Researcher: This site on the ribonuclease P protein component from Verrucomicrobiota mixes arginines and acidic groups with exposed hydrophobic side chains. How does an antibody Fv complement charged and greasy surfaces so close together?

The target is: MRFRAEQHMRRQRDFRDAREKGRRQDCGAFTLWWYRRPPENTADVVVPMTPIHGPRVGVIASTAAVGIAVKRARAKRRMREIFRQHQNLVPPDCDLLMVARAALNRLEYSEIEQKFVDACRKLFPSHAT

The starting Fv is: VH: QVQLQESGPGLVKPSETLSLTCTVSGFSISNSYLHWVRQAPGKGLEWLGVITSDRNTYYNTPFTSRLTISVDTSKNQFSLKLSSVTAADTAVYYCARDEGLPFPHWGQGTLVTVSS VL: EIVLTQSPDFQSVTPKEKVTITCRASQSDFGILHWYQQKPDQSPKLLIKHDDTLESGIPSRFSGSGSGTDFTLTINSLEAEDAATYYCQQHLDNIATFGQGTKLEIK

Co-folded model of the target and the binder:
Amino acid sequence: MRFRAEQHMRRQRDFRDAREKGRRQDCGAFTLWWYRRPPENTADVVVPMTPIHGPRVGVIASTAAVGIAVKRARAKRRMREIFRQHQNLVPPDCDLLMVARAALNRLEYSEIEQKFVDACRKLFPSHAT
Amino acid sequence: QVQLQESGPGLVKPSETLSLTCTVSGFSISNSYLHWVRQAPGKGLEWLGVITSDRNTYYNTPFTSRLTISVDTSKNQFSLKLSSVTAADTAVYYCARDEGLPFPHWGQGTLVTVSS
Amino acid sequence: EIVLTQSPDFQSVTPKEKVTITCRASQSDFGILHWYQQKPDQSPKLLIKHDDTLESGIPSRFSGSGSGTDFTLTINSLEAEDAATYYCQQHLDNIATFGQGTKLEIK
């Protein structure tokens, strides 16, 4: 599954919008925030924005929740990889923000993966296949 | 209308367990993140912990060995138990509901005094 | 691990003045900051959520700004009813922390 540069949430506003305007799902080892971007076919949209092609992902592994840099880097890599492999479960107009807890680094990859897949199927049942 | 109300004994003896209940209405307790916060007389706010909609609990570090937060969905209540109390645990105790992180809804608070 | 330090601890102010209260996080940790007002013998009241968004029903003289480690609550043209203690709160991943508070009194 290809993971394109525009599928990364990079701007501070994107992370803020996901938590301010989005919804929250407690997945145990991480919190999943999700936000549906406004439709692109809105009339009078003149903002010069890069077209968004498919779902986007942001990942957070804070010092307070996860600890040292090695643990944070590992948590972020695993979350991004899980999204990359399962992004077909996520609607194309959706921003996802995954926020790791300490427990994420104590779980096997497949356990974290299953929690993500289960959450997506619960949240996006008409899209999940 | 969202409401939270703390209840429990106003006086607790040292070394015993402080036990409080928050009765809620106007929202689904089963889909809510519910917090306890306390304030010692003349002091600032101190976050104690949370129970999530998935019934996971997260506690402020100094309290991890003494604090238990639980929910009784059938009674629309969630509870605080703080074991081995001392005079330092004398405070007003608040329950609060977060709404996507901020706490827009608070109980009125209940004073608990730890004294012989 | 995150400590929120507010400045000042106490300030005596004249009505109609602009008041600025700061909140500094000990490190940038992706937390989102909220501001609360507490009057004597009352529960805290949410003023500003998500760094800079005014809560519904809060007067427009209140505003929030900042990012990273440095955040500010501003009261433009202070009113007598604004005498209270103000708290910042950082909240991330079900871990919350309050600042120590800033007490405002009216001269």

Modeller: Every verdict on binding comes from a predicted interface, so structures and outcomes alike are computed, not measured. Binder residues are marked heavy or light and numbered sequentially along each chain.

Researcher: True or false: heavy Gly100→Lys is predicted to cost some binding.

Modeller: False; predicted binding improves. The glycine only grazes target Arg19, Arg24 and Trp33, whereas lysine rests against Trp33 and hydrogen-bonds to the target's Gly22 backbone. Its long hydrocarbon stem and polar tip plausibly suit both jobs. Elsewhere, heavy Leu101 gains contact with target Arg19, while light Asp29 loses some contact with target Thr63 and Ala64. The swap enters the working design.

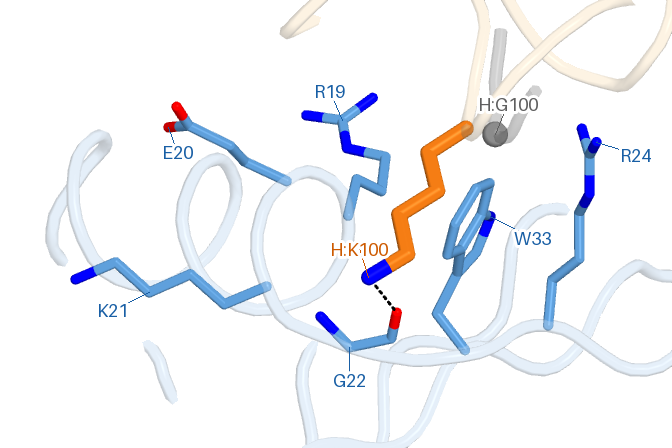
Heavy Gly100→Lys near target Gly22 and Trp33, with the old residue gray, the new one orange and target residues blue. Only one of the repeated predictions is pictured each time, with dashes for its possible hydrogen bonds; the discussion ignores those that don't recur across predictions.

Researcher: How would light Asp52→Glu + light Leu92→Ile change the interaction?

Modeller: It likely wouldn't, by the prediction. Either acid forms a salt bridge with target Arg16, and light position 92 trades contact with target Ile60 for Ser62. Both swaps conserve the chemistry, and neither is kept.

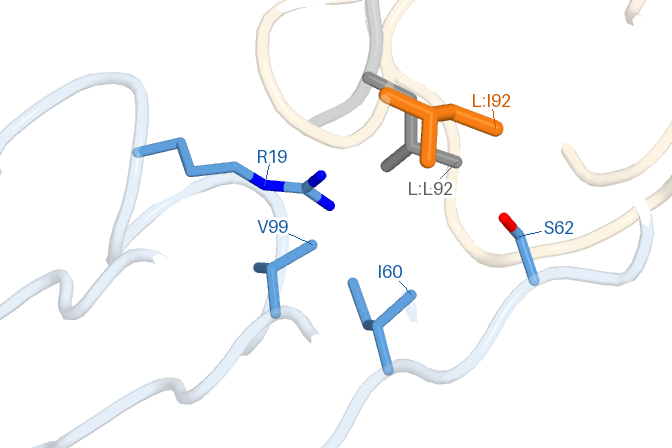
Light Leu92→Ile near target Ile60 and Ser62.

Researcher: How's binding affected by heavy Lys100→Arg + light Asp93→Tyr?

Modeller: Very negatively, in the prediction. The lysine engages target Gly22 and Trp33, and the aspartate lies against target Val99 and Arg101. The variant cannot be placed reliably, so its contacts are unknown and neither swap can be singled out. Both are dropped.

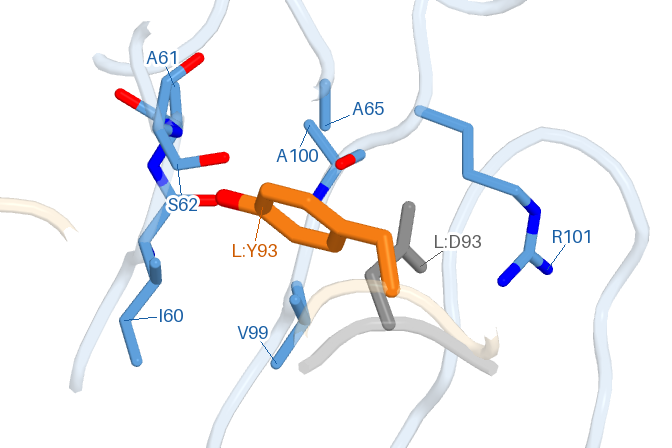
Light Asp93→Tyr laid onto the earlier pose, near target Val99 and Arg101.

Researcher: Categorise heavy Tyr33→Asn + light Asp93→Thr: affinity-enhancing, affinity-reducing or affinity-neutral.

Modeller: Strongly affinity-reducing, as modelled. The binder sits differently: heavy position 33 leaves target Arg24 without finding a steady partner, and light position 93 abandons target Val99 and Arg101, its backbone hydrogen-bonding to Glu81 and Gln85 instead. Either loss might unseat the original pose. The working design stands.

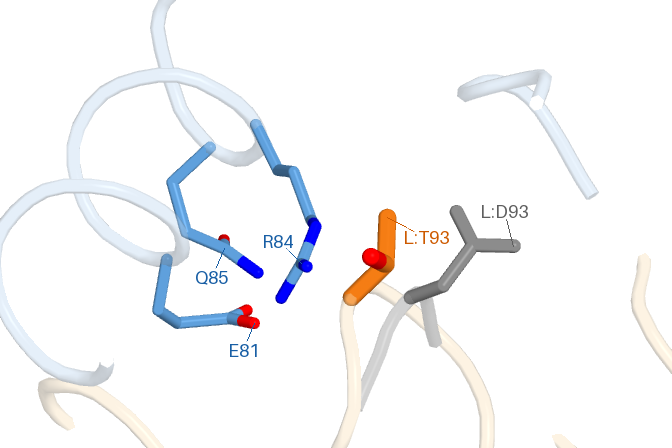
Light Asp93→Thr near target Glu81 and Gln85, with the old binder laid onto the new pose.

Researcher: True or false: light Phe30→Tyr would cost some binding.

Modeller: False; predicted binding is retained. Both rings nestle against target Gln12, Phe15 and Ile60, and both backbones hydrogen-bond to target Arg19. The hydroxyl appears to add little, and phenylalanine stays.

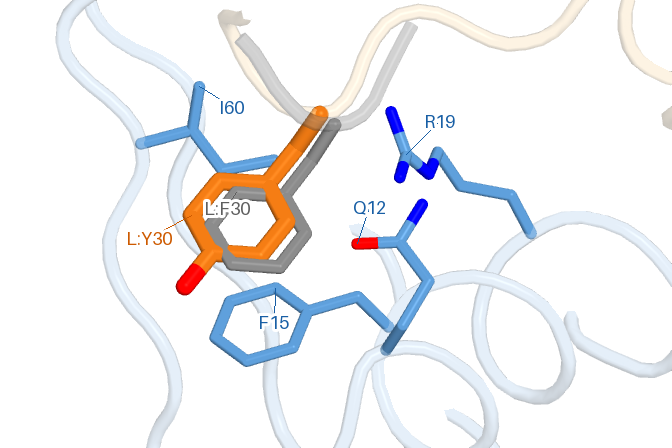
Light Phe30→Tyr among target Gln12, Phe15, Arg19 and Ile60.

Researcher: How would light Thr53→Lys change the interaction?

Modeller: Little change is expected. Threonine's hydrogen bond to target Arg16 gives way to lysine lying against target Glu20, while light Asp51 picks up contact with Arg16. That looks like an even trade, and it isn't carried forward.

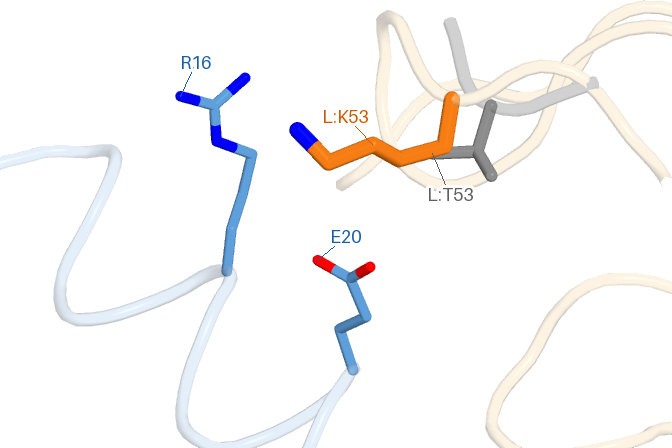
Light Thr53→Lys beside target Arg16 and Glu20.

Researcher: How's binding affected by heavy Tyr33→Phe + heavy Asp98→Asn?

Modeller: Negatively, with a large predicted loss. Both original residues meet target Arg24, the tyrosine by packing and the aspartate through a salt bridge. No dependable pose emerges afterwards. Losing the charge is a plausible cause, but this round cannot separate that from losing the hydroxyl. Neither swap stays.

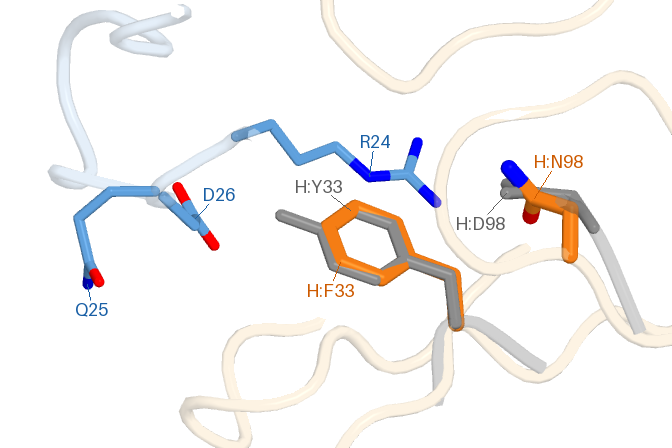
Heavy Tyr33→Phe + heavy Asp98→Asn laid onto the earlier pose, near target Arg24 and Asp26.

Researcher: Categorise heavy Asp54→Thr + heavy Leu101→Arg: enhancing, reducing or neutral for affinity.

Modeller: Sharply reducing, by computation. The aspartate touches target Asp26, hydrogen-bonds to Gln25 and pairs with Lys122; the leucine leans on target Arg19 and Trp33. A new arginine might repel Arg19, but the variant's placement is too uncertain to tell, and two things change at once. The pair is discarded.

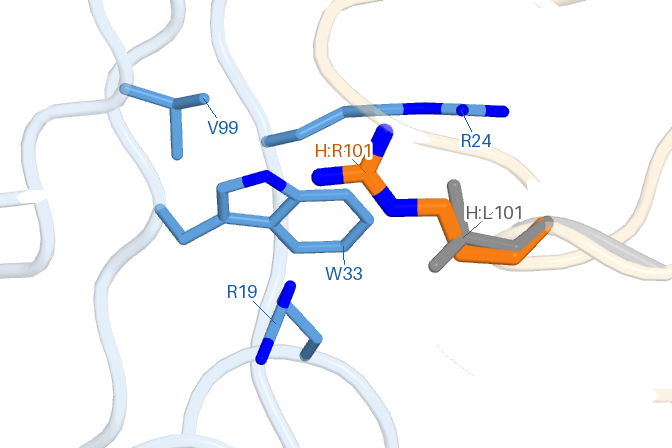
Heavy Leu101→Arg laid onto the earlier pose, near target Arg19 and Trp33.

Researcher: True or false: heavy Asp98→Phe would cost some binding.

Modeller: True; predicted binding falls steeply. A bulky, uncharged ring cannot replace the salt bridge to target Arg24, and no trustworthy pose remains. This lone swap suggests that the position needs a small acid, consistent with the earlier asparagine round. Aspartate stays.

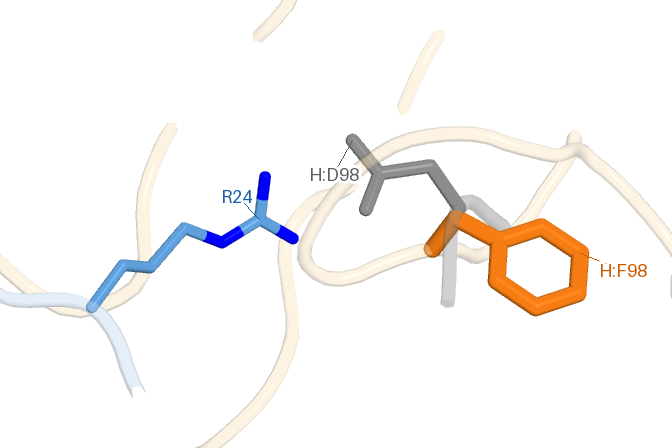
Heavy Asp98→Phe laid onto the earlier pose, beside target Arg24.

Researcher: How would light Asp93→Gln change the interaction?

Modeller: It is predicted to weaken it greatly. Aspartate sits against target Val99 and Arg101, and forms a salt bridge with that arginine in the starting model. The longer, neutral glutamine yields no reliable placement and is rejected. A short acid probably fits best, which may also bear on the tyrosine and threonine rounds here.

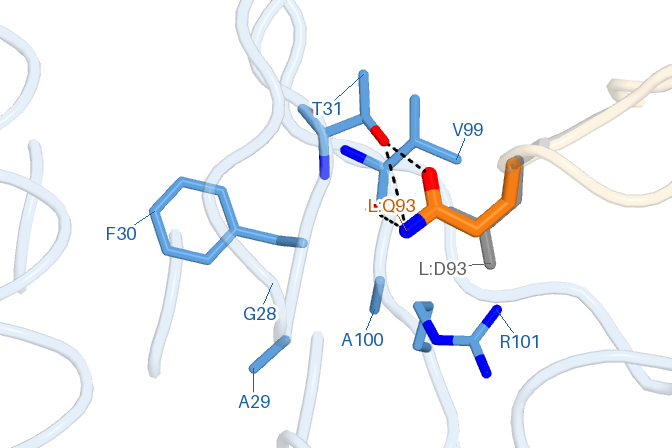
Light Asp93→Gln near target Thr31, Val99 and Arg101.

Researcher: How's binding affected by heavy Asp54→Arg?

Modeller: It isn't, really, in the model. Arginine still touches target Asp26 and removes the acid-to-acid pairing there, but it loses the hydrogen bond to target Gln25 and faces target Lys122 with a like charge instead of a salt bridge. These effects may cancel. The working design keeps aspartate.

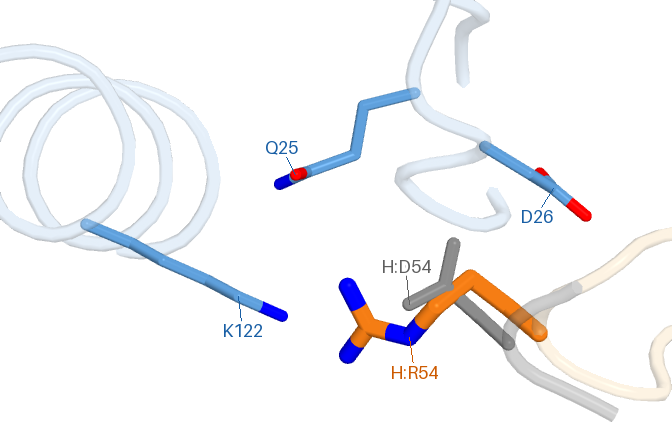
Heavy Asp54→Arg near target Gln25, Asp26 and Lys122.

Researcher: Categorise light Asp29→Tyr + light Asp93→Glu: enhancing, reducing or neutral.

Modeller: Reducing, by a wide predicted margin. Tyrosine keeps contact with target Ser62 but loses the hydrogen bond to the Thr63 backbone. Glutamate still meets target Val99 and Arg101 and adds Ala65, while heavy Leu101 loses target Arg19. The missing bond or the longer acid could be responsible, though these modest shifts don't fully explain the drop. Neither is adopted.

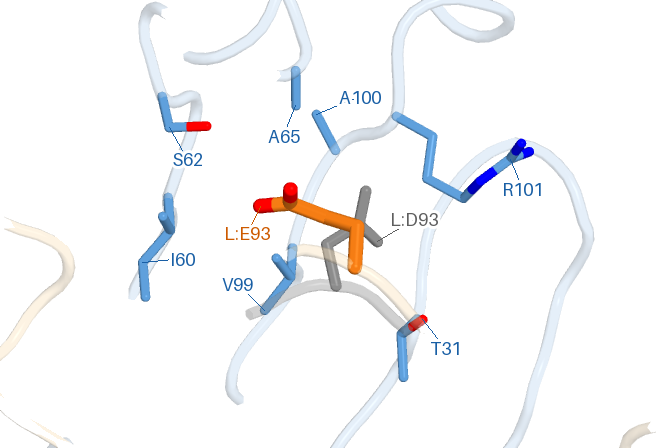
Light Asp93→Glu near target Ala65, Val99 and Arg101.

Researcher: True or false: heavy Tyr33→His + heavy Arg55→Gly would cost some binding.

Modeller: False; it gains predicted binding. Where tyrosine simply rests on target Arg24, histidine touches and hydrogen-bonds to both Arg24 and Asp26. Its ring can donate and accept hydrogen bonds, which may suit that oppositely charged pair. Heavy Ser53 also takes over from heavy Thr52 in bonding to target Asp26. Heavy position 55 has no steady target contact before or after, but glycine could help the loop adjust, so the credit belongs to the pair. Both join the working design.

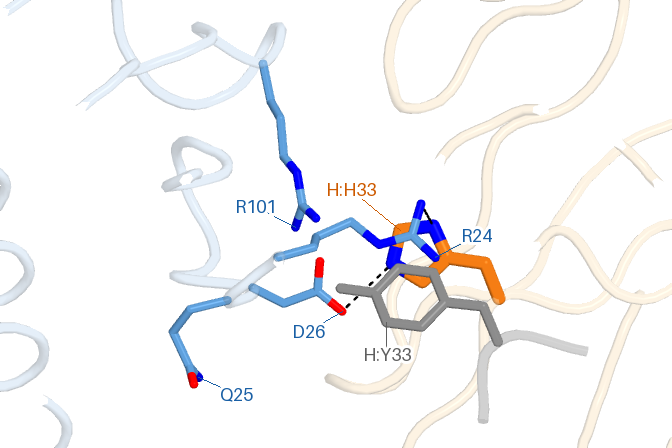
Heavy Tyr33→His beside target Arg24 and Asp26.

Researcher: How would heavy Leu101→Glu + light Phe30→Tyr change the interaction?

Modeller: It is expected to weaken it severely. Glutamate keeps leucine's contact with target Trp33 and replaces packing against Arg19 with a salt bridge. However, light position 30 loses target Gln12, and heavy His33 lets go of target Asp26. The tyrosine swap alone is neutral in the earlier background, so suspicion falls on glutamate, whose charge may be costly to strip of water. Neither is kept.

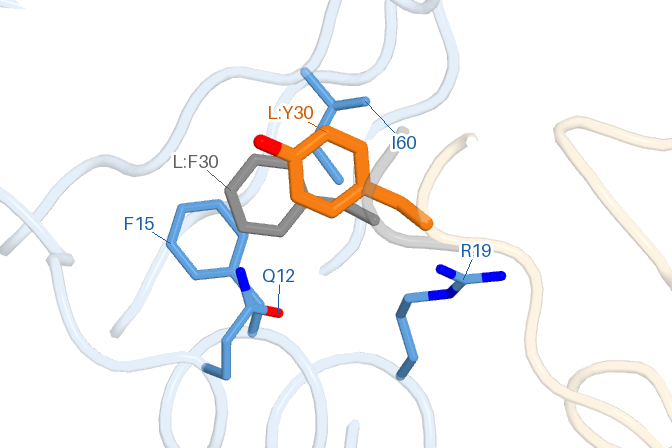
Light Phe30→Tyr with target Gln12, Phe15, Arg19 and Ile60.

Researcher: Which design comes out best overall?

Modeller: The one carrying heavy Tyr33→His + heavy Arg55→Gly + heavy Gly100→Lys. It is predicted to bind better than the start, with a confidently modelled interface.

Its sequence is: VH: QVQLQESGPGLVKPSETLSLTCTVSGFSISNSHLHWVRQAPGKGLEWLGVITSDGNTYYNTPFTSRLTISVDTSKNQFSLKLSSVTAADTAVYYCARDEKLPFPHWGQGTLVTVSS VL: EIVLTQSPDFQSVTPKEKVTITCRASQSDFGILHWYQQKPDQSPKLLIKHDDTLESGIPSRFSGSGSGTDFTLTINSLEAEDAATYYCQQHLDNIATFGQGTKLEIK

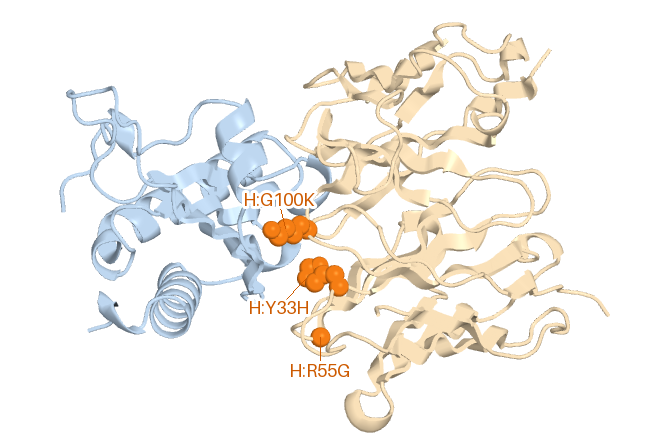
The final complex, with the target pale blue, the binder pale orange and side chains that differ from the start as orange spheres.

Researcher: What does this target want from a binder?

Modeller: The predictions favor short acids facing two target arginines: heavy Asp98 at Arg24 and light Asp93 at Arg101. They favor lysine at heavy 100, reaching along target Trp33 to the Gly22 backbone, and histidine at heavy 33 bridging target Arg24 and Asp26, together with glycine at heavy 55. Hydrophobic contact comes from an aromatic ring at light 30, against target Phe15 and Ile60, and from heavy Leu101, against target Arg19 and Trp33.

Heavy 54 and light 52, 53 and 92 tolerate the swaps tried without benefit. The predictions argue against replacing heavy Asp98 or light Asp93 and, on evidence from paired swaps only, against either charge at heavy 101 or giving up light Asp29's hydrogen bond to the target backbone.